The starting design is a helical minibinder of 91 residues, modelled against small ribosomal subunit protein uS7 from Desulfotalea psychrophila.

Starting design: PSPEEQMVDALEEFVKAGGDSQAEKDRFMQRAFQIFLKYMMEHPNIDASKETRKALKRIKKIAKKAKGLSREELREKVRKIFDDIEEIAAQ

Target: MSRRKTIEKRPVTPDPRFNSVLVAKFTNGLMERGKKSLAQRIFYDAMDLVADRMKDEEPLTVFEEAMEKVRPRVEVKSRRVGGATYQVPMEIRQARRNALAIRWIISYAKSRSGKCMSEKLASEVMDAFNNRGAAVKKRDDTHRMAEANKAFAHYRW

The predicted pose of the binder on its target:
């Protein structure tokens, strides 16, 4: 009997403050050692900082726009053809786009100077909202890499 | 290893392989492309796609004449390419 493929997506409970599945997924990415309550507190404190610094914007809107600025459209994937390895541009499925944006915002926030993760996360999110910061730069570099590899296909010996 | 050394290694491997078949040429160009592109991407003020293509034209000319050149001669020719990149990056 062949293994049945799961058609049904696993549900993610929306977060209790914003009622957002995206926030819940982001908080899961923040979680270390299963400490969901701590990850939620870090995120909500970061959103409070965003609200304080950007009084003309709703913090959820800032976060959602920051996520959109960081989501990559295309990336390269290694392919082996005729004994050579090529970097091939490929469109990214939506679930992976979300996962990459979450990963990049969190990892680059962690890389910022300072000790308070809520402050570092707020700074990265606000920078991304303004189309700046390391996570947006990573998105741009991912797209530049894909563009360069697409253009290379026209170069011949 | 530095991008410069990686490129010299690629040239030596190409010469060692004979450099005659299209497969050998394609493998060399792909490796050279990735070395230059990675280096160009470290410079935010460079048009990475355009400058990588320019560097590829130059390294192809070197590769065509690489038989009979010592590693030091290859390094010198490769260094000129990277020096020009550094000059553009400084603008």
């Amino acid at each position: 009997m062949s293994r049945r493929k799961t058609i049904e997506k696993r549900p993610v409970t929306p977060d209790p403050r914003f009622n957002s599945v995206l926030v819940a997924k982001f908080t899961n990415g923040l979680m270390e050692r299963g400490k969901k309550s701590l990850a939620q507190r870090i995120f909500y404190d970061a959103m409070d900082l965003v609200a304080d610094r950007m009084k003309d914007e709703e913090p959820l809107t800032v976060f959602e726009e920051a996520m959109e600025k960081v989501r990559p459209r295309v990336e390269v994937k290694s392919r082996r053809v005729g004994g050579a390895t090529y970097q091939v541009p490929m469109e990214i499925r939506q679930a992976r786009r979300n996962a990459l944006a979450i990963r990049w915002i969190i990892s680059y926030a962690k890389s910022r100077s300072g000790k308070c993760m809520s402050e570092k996360l707020a700074s990265e999110v606000m920078d991304a909202f303004n189309n700046r910061g390391a996570a947006v730069k990573k998105r741009d570099d991912t797209h530049r890499m894909a563009e360069a590899n697409k253009a290379f296909a026209h170069y011949r010996w | 290893p530095s991008p410069e050394e990686q490129m010299v290694d690629a040239l030596e491997e190409f010469v060692k392989a004979g450099g005659d078949s299209q497969a050998e040429k394609d493998r060399f160009m792909q490796r050279a492309f990735q070395i230059f592109l990675k280096y160009m991407m470290e410079h935010p003020n460079i048009d990475a796609s355009k400058e990588t293509r320019k560097a590829l034209k130059r390294i192809k000319k070197i590769a065509k004449k690489a038989k009979g050149l010592s590693r030091e001669e290859l390094r010198e020719k490769v260094r000129k390419i990277f020096d020009d990149i550094e000059e553009i990056a400084a603008q």

The binder's second helix lays F33, L37 and M41 along a target helix that includes target residues D141 to F152, while Q30 reaches target Y86 on a strand. Side chains from three binder helices, among them F14, K25, M29, K60 and K64, surround the target's last residue, W157.

All structures and binding outcomes here come from computation, and none has been measured. Each step alters the parent sequence, meaning the best design so far. Residues belong to the binder unless marked as the target's.

Problem: What do F33S in helix 2 and R53L and L56F in helix 3 do together?

Solution: Predicted affinity falls sharply, and no reliable bound structure emerges. F33 lay against target A148, N149 and F152, L56 touched target F152, and R53 had no lasting contact. Losing the F33 ring is a plausible cause, though this step cannot separate the substitutions.

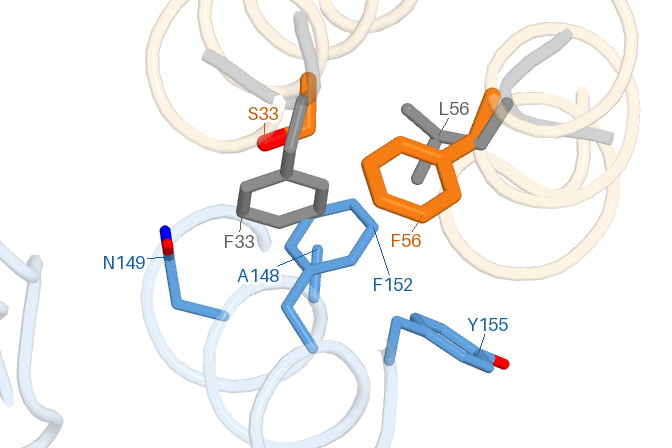
F33S and L56F near target A148, N149 and F152, with old side chains gray, new ones orange and target residues blue. Each close-up shows one of several predicted models, with close polar atoms joined by dashes; the text goes by what most predictions agree on, which may be fewer bonds.

Problem: How does Q30W, in helix 2, fare?

Solution: Predicted affinity is lower. Glutamine touched only target Y86, whereas tryptophan also reaches target T85, Q87 and F152 and hydrogen-bonds to the strand's backbone. Despite other new bonds, K60 loses its bond to target W157, and M29 leaves target Y155. Fitting so large a ring may disturb the hold on the target's tail.

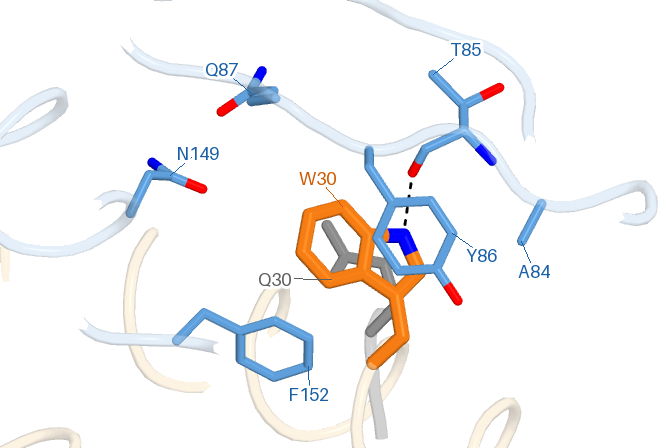
Q30W beside target T85, Y86, Q87 and F152.

Problem: What follows from Q30V and L37N in helix 2, with A48D in helix 3?

Solution: This is expected to be a much weaker binder, with no dependable placement on the target. Asparagine puts a polar group where L37 covered target M145 and A148, a likely cost, although either other substitution could contribute.

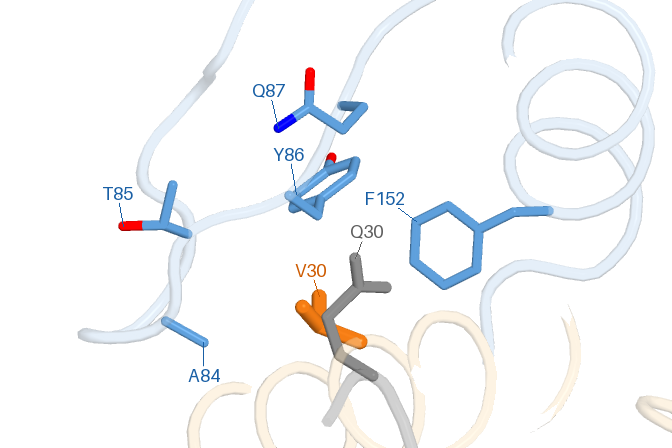
Q30V with target T85, Y86 and F152.

Problem: What about A48P alone?

Solution: Predicted affinity rises, and A48P enters the parent sequence. Alanine only grazed target R144. Proline rests against it, and the backbone of I46 gains a hydrogen bond to the same arginine. Proline often suits the start of a helix, and its rigidity may steady the preceding loop.

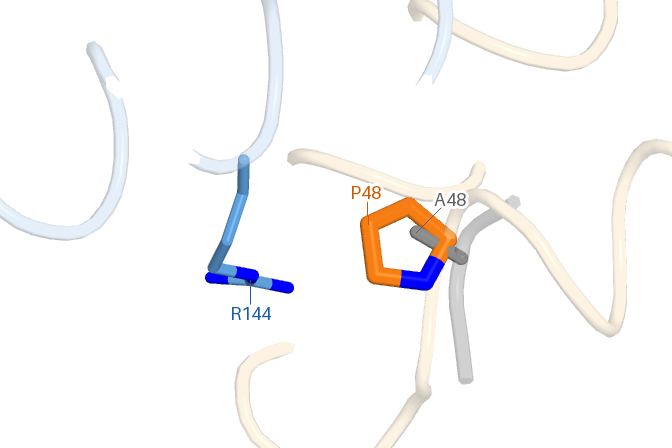
A48P next to target R144.

Problem: How does the design respond to K60Y in helix 3?

Solution: The substitution is computed to be unfavorable. Lysine both lay against target W157 and hydrogen-bonded to its backbone. Tyrosine keeps only the packing, and the K64 contact with that tryptophan and the I46 bond also disappear. A flexible, positive side chain probably suits the end of the target chain better.

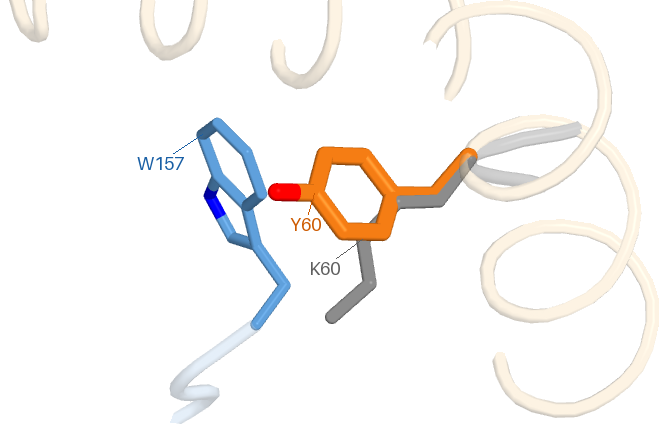
K60Y at target W157, with the old binder overlaid on the new pose.

Problem: What does S49V do in helix 3?

Solution: Predicted affinity is essentially unchanged, so serine stays. Valine keeps the contact with target A148 and adds target F152, but I46 and P48 let go of target R144. The gains and losses seem to cancel.

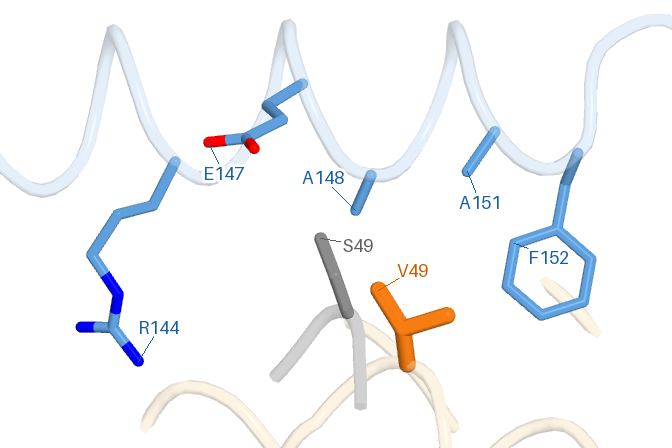
S49V among target R144, A148 and F152.

Problem: What is the effect of E86D, in helix 4?

Solution: Predicted affinity is higher, and E86D is carried forward. Neither acid makes a lasting contact with the target. Elsewhere, hydrogen bonds form from the H43 backbone to target R144 and from S49 to the backbone of target E147. These may help, but how the shorter side chain brings them about is unclear.

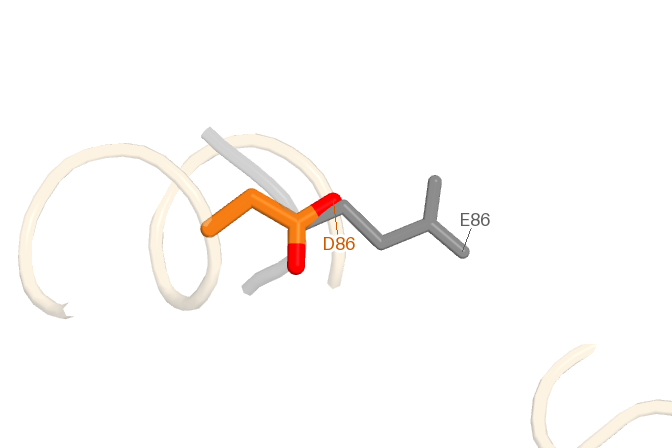
E86D, with no target residue near enough to show.

Problem: Suppose helix 2 takes K25W. What happens?

Solution: Predicted affinity falls steeply. Lysine lay against target W157, which the new tryptophan scarcely reaches. F14 loses that residue too, while F33 shifts toward it from target A148. The bulky ring appears to rearrange the pocket.

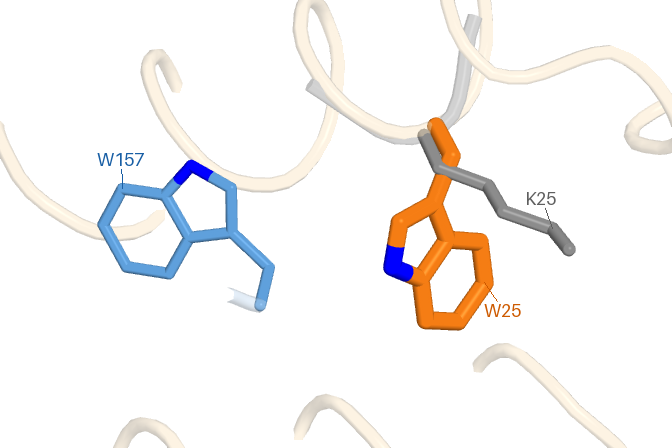
K25W near target W157, with the old binder superimposed on the new pose.

Problem: How does P44D, in the loop after helix 2, turn out?

Solution: The variant is expected to be a weaker binder. Proline only brushed target R144, and aspartate forms a salt bridge with target K137. However, the H43 and S49 hydrogen bonds vanish, suggesting that loop shape counts for more than the added charge pair.

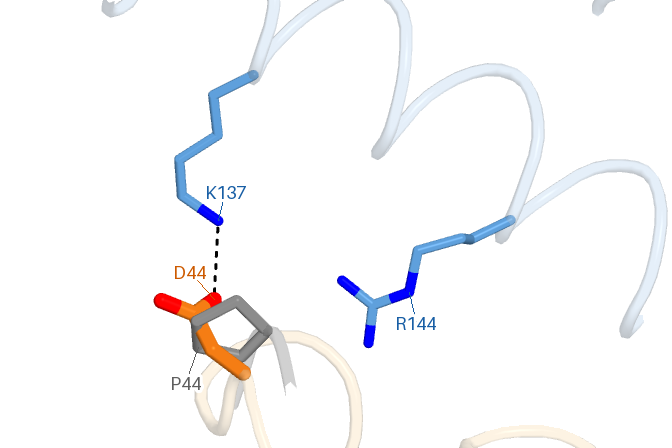
P44D with target K137 and R144.

Problem: Back in helix 2, what does K25F give?

Solution: Predicted affinity is lower. As with tryptophan, the ring hardly meets target W157, F14 loses its contact there, and F33 leaves target A148. Both results suggest that lysine's slender chain fits where an aromatic ring does not.

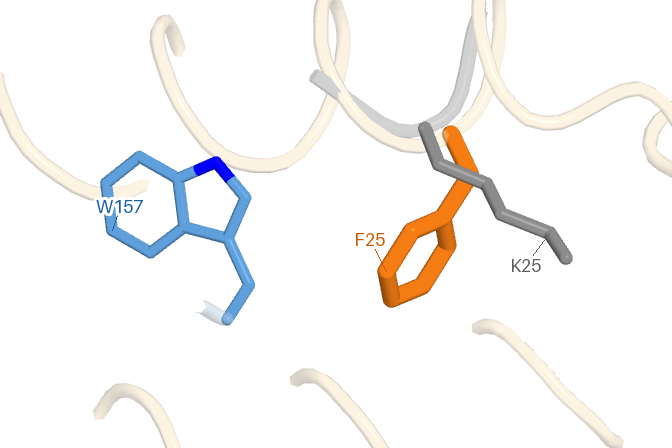
K25F near target W157, with the old binder placed on the new pose.

Problem: And P44I, in the loop?

Solution: This step is computed to be unfavorable. Isoleucine finds no steady partner, and H43, I46 and P48 all lose their hold on target R144. Since both replacements break the H43 bond, P44 probably serves to shape the loop.

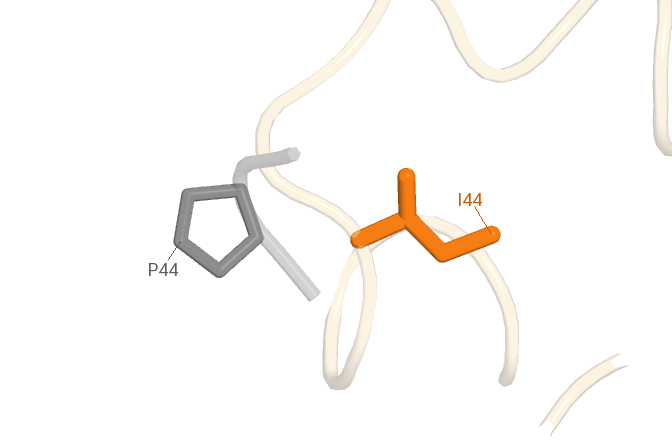
P44I, with the old binder overlaid on the new pose and no target residue in range.

Problem: What comes of F14V in helix 1 with Q30V and F33Y in helix 2?

Solution: Predicted affinity is far lower, and the complex cannot be modelled with confidence. F14 met target W157, Q30 met target Y86, and F33 sat on the target helix. A smaller pocket wall or a buried hydroxyl could be costly, but no single cause is isolated.

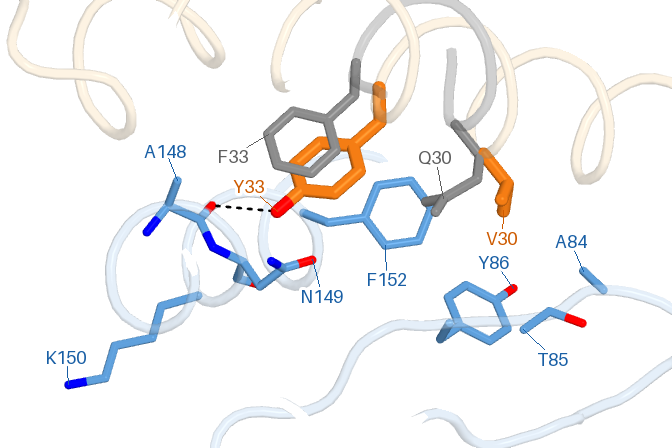
F33Y and Q30V with target Y86, A148, N149 and F152.

Problem: What comes of Q30L, S49A and K80A, in helices 2, 3 and 4?

Solution: Predicted affinity rises, and all three join the parent sequence. Leucine keeps the contact with target Y86 and adds target F152, a sensible nonpolar match for both rings. A49 gives up serine's hydrogen bonds but stays against target E147, and position 80 has no steady contact before or after. The credit belongs to the set.

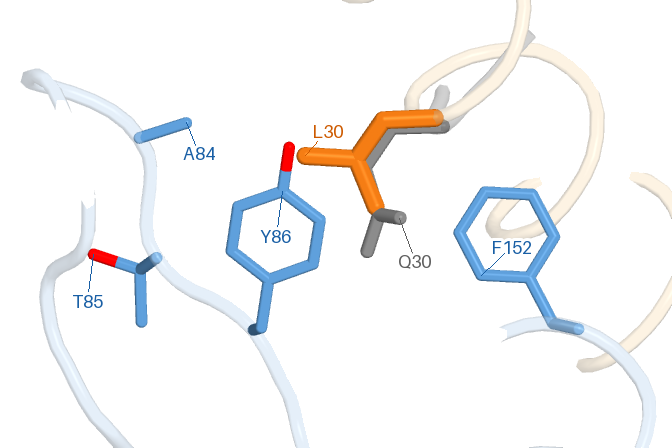
Q30L beside target Y86 and F152.

Problem: How do L30Q and M40I in helix 2 fare with R53K in helix 3?

Solution: The combination is computed to be strongly unfavorable. Glutamine bonds to the backbone of target T85 but gives up target F152. Position 40 still only skims target R144, and position 53 loses its faint touch on target A151. P48 and A49 also lose contacts. Reduced nonpolar packing may be responsible, though the substitutions are not tested apart.

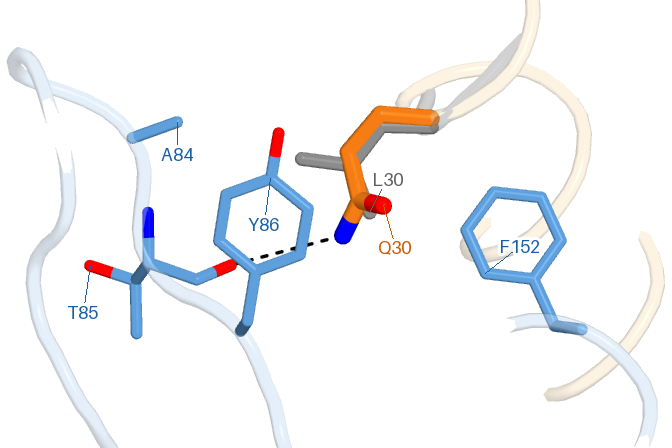
L30Q with target T85, Y86 and F152.

Problem: What does K64Y do in helix 3?

Solution: Predicted affinity falls a long way. Lysine flanked target W157, whereas tyrosine makes only glancing contact, and M41 comes away from target M145. Once more, a ring seems a poor replacement for lysine around this pocket.

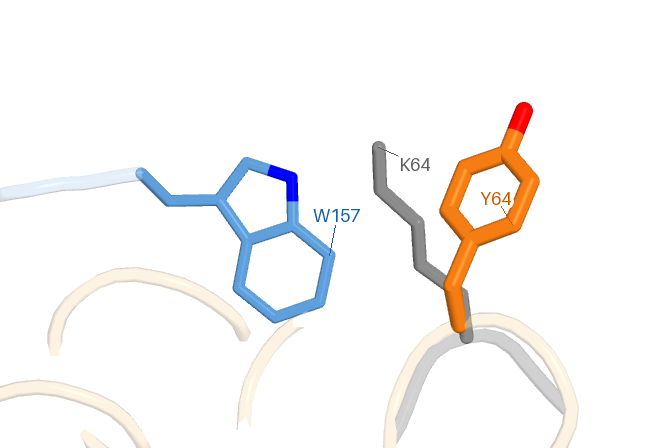
K64Y beside target W157.

Problem: What is the result of Q22V, early in helix 2?

Solution: The variant is expected to be a far weaker binder. Glutamine's marginal contact with target W157 is gone, and A49 replaces P48 against target A148. Such small shifts do not explain so large a loss.

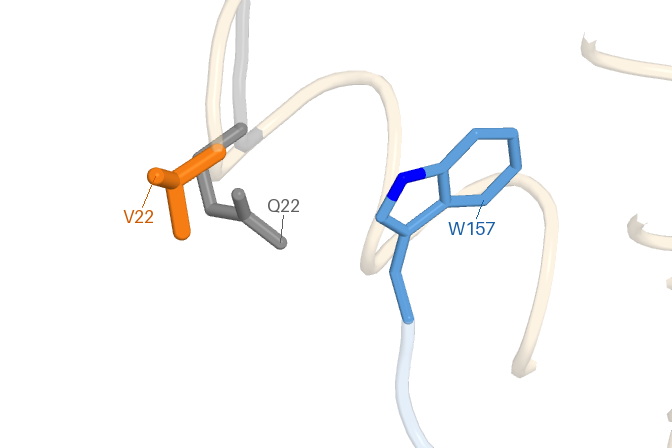
Q22V near target W157.

Problem: How does L30Y, in helix 2, compare with the parent sequence?

Solution: Predicted affinity stays about level, and leucine is retained. Tyrosine likewise spans target Y86 and F152, and its extra hydrogen bond to the backbone of target Q87 brings no evident benefit. The shared packing may be what matters.

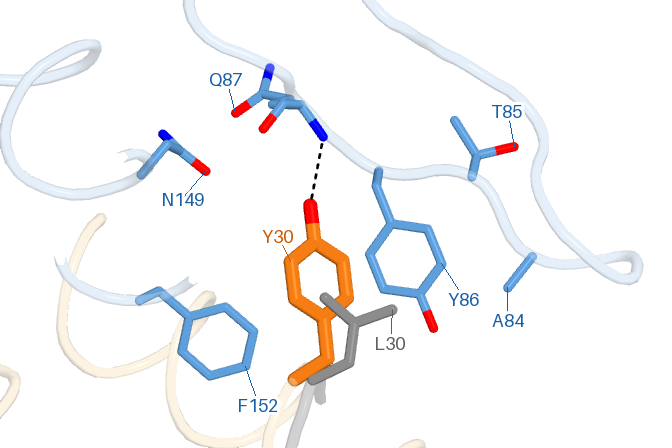
L30Y among target Y86, Q87 and F152.

Problem: What happens with L37E, further along that helix?

Solution: Predicted affinity is much lower, and the binder has no trustworthy bound position. Leucine covered target M145 and A148, a nonpolar patch where burying a charge is probably expensive. This agrees with the earlier step containing L37N.

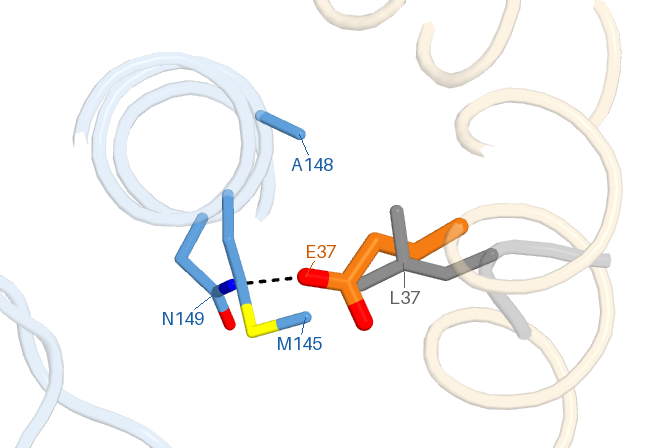
L37E with target M145, A148 and N149.

The best design overall carries Q30L, A48P, S49A, K80A and E86D. Its predicted affinity is far higher than the starting design's, and its interface is modelled with confidence.

Final design: PSPEEQMVDALEEFVKAGGDSQAEKDRFMLRAFQIFLKYMMEHPNIDPAKETRKALKRIKKIAKKAKGLSREELREKVRAIFDDIDEIAAQ

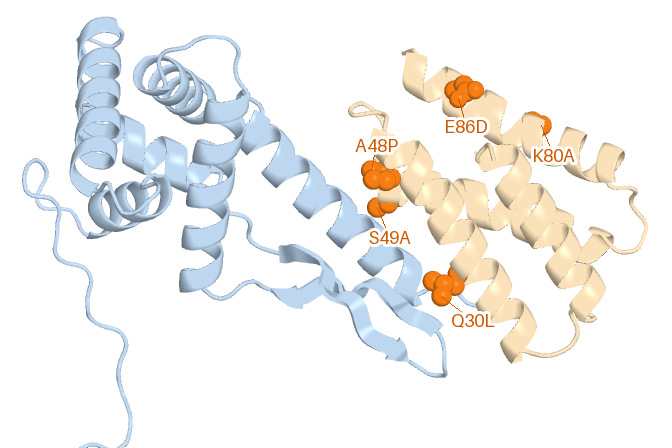
The final complex, with the target pale blue, the binder pale orange and side chains that differ from the start as orange spheres.

Against this target, the predictions favor a nonpolar face on helix 2, with F33, L37 and M41 along the target helix and leucine or tyrosine at position 30 spanning target Y86 and F152. They favor prolines at 44 and 48, with the backbones of H43 and I46 bonding to target R144. Around target W157, they favor a pocket that includes F14 and the flexible lysines K25, K60 and K64. They also prefer Q22 and D86, for reasons the contacts leave open.

The changes to avoid, by the same predictions, are aromatic rings in place of those lysines, tryptophan at 30, a negative charge at 37 and replacement of P44. Changing F33 looks risky too, though it is tried only in combination. Added contacts tend not to raise predicted affinity when they loosen the hold on target R144 or W157.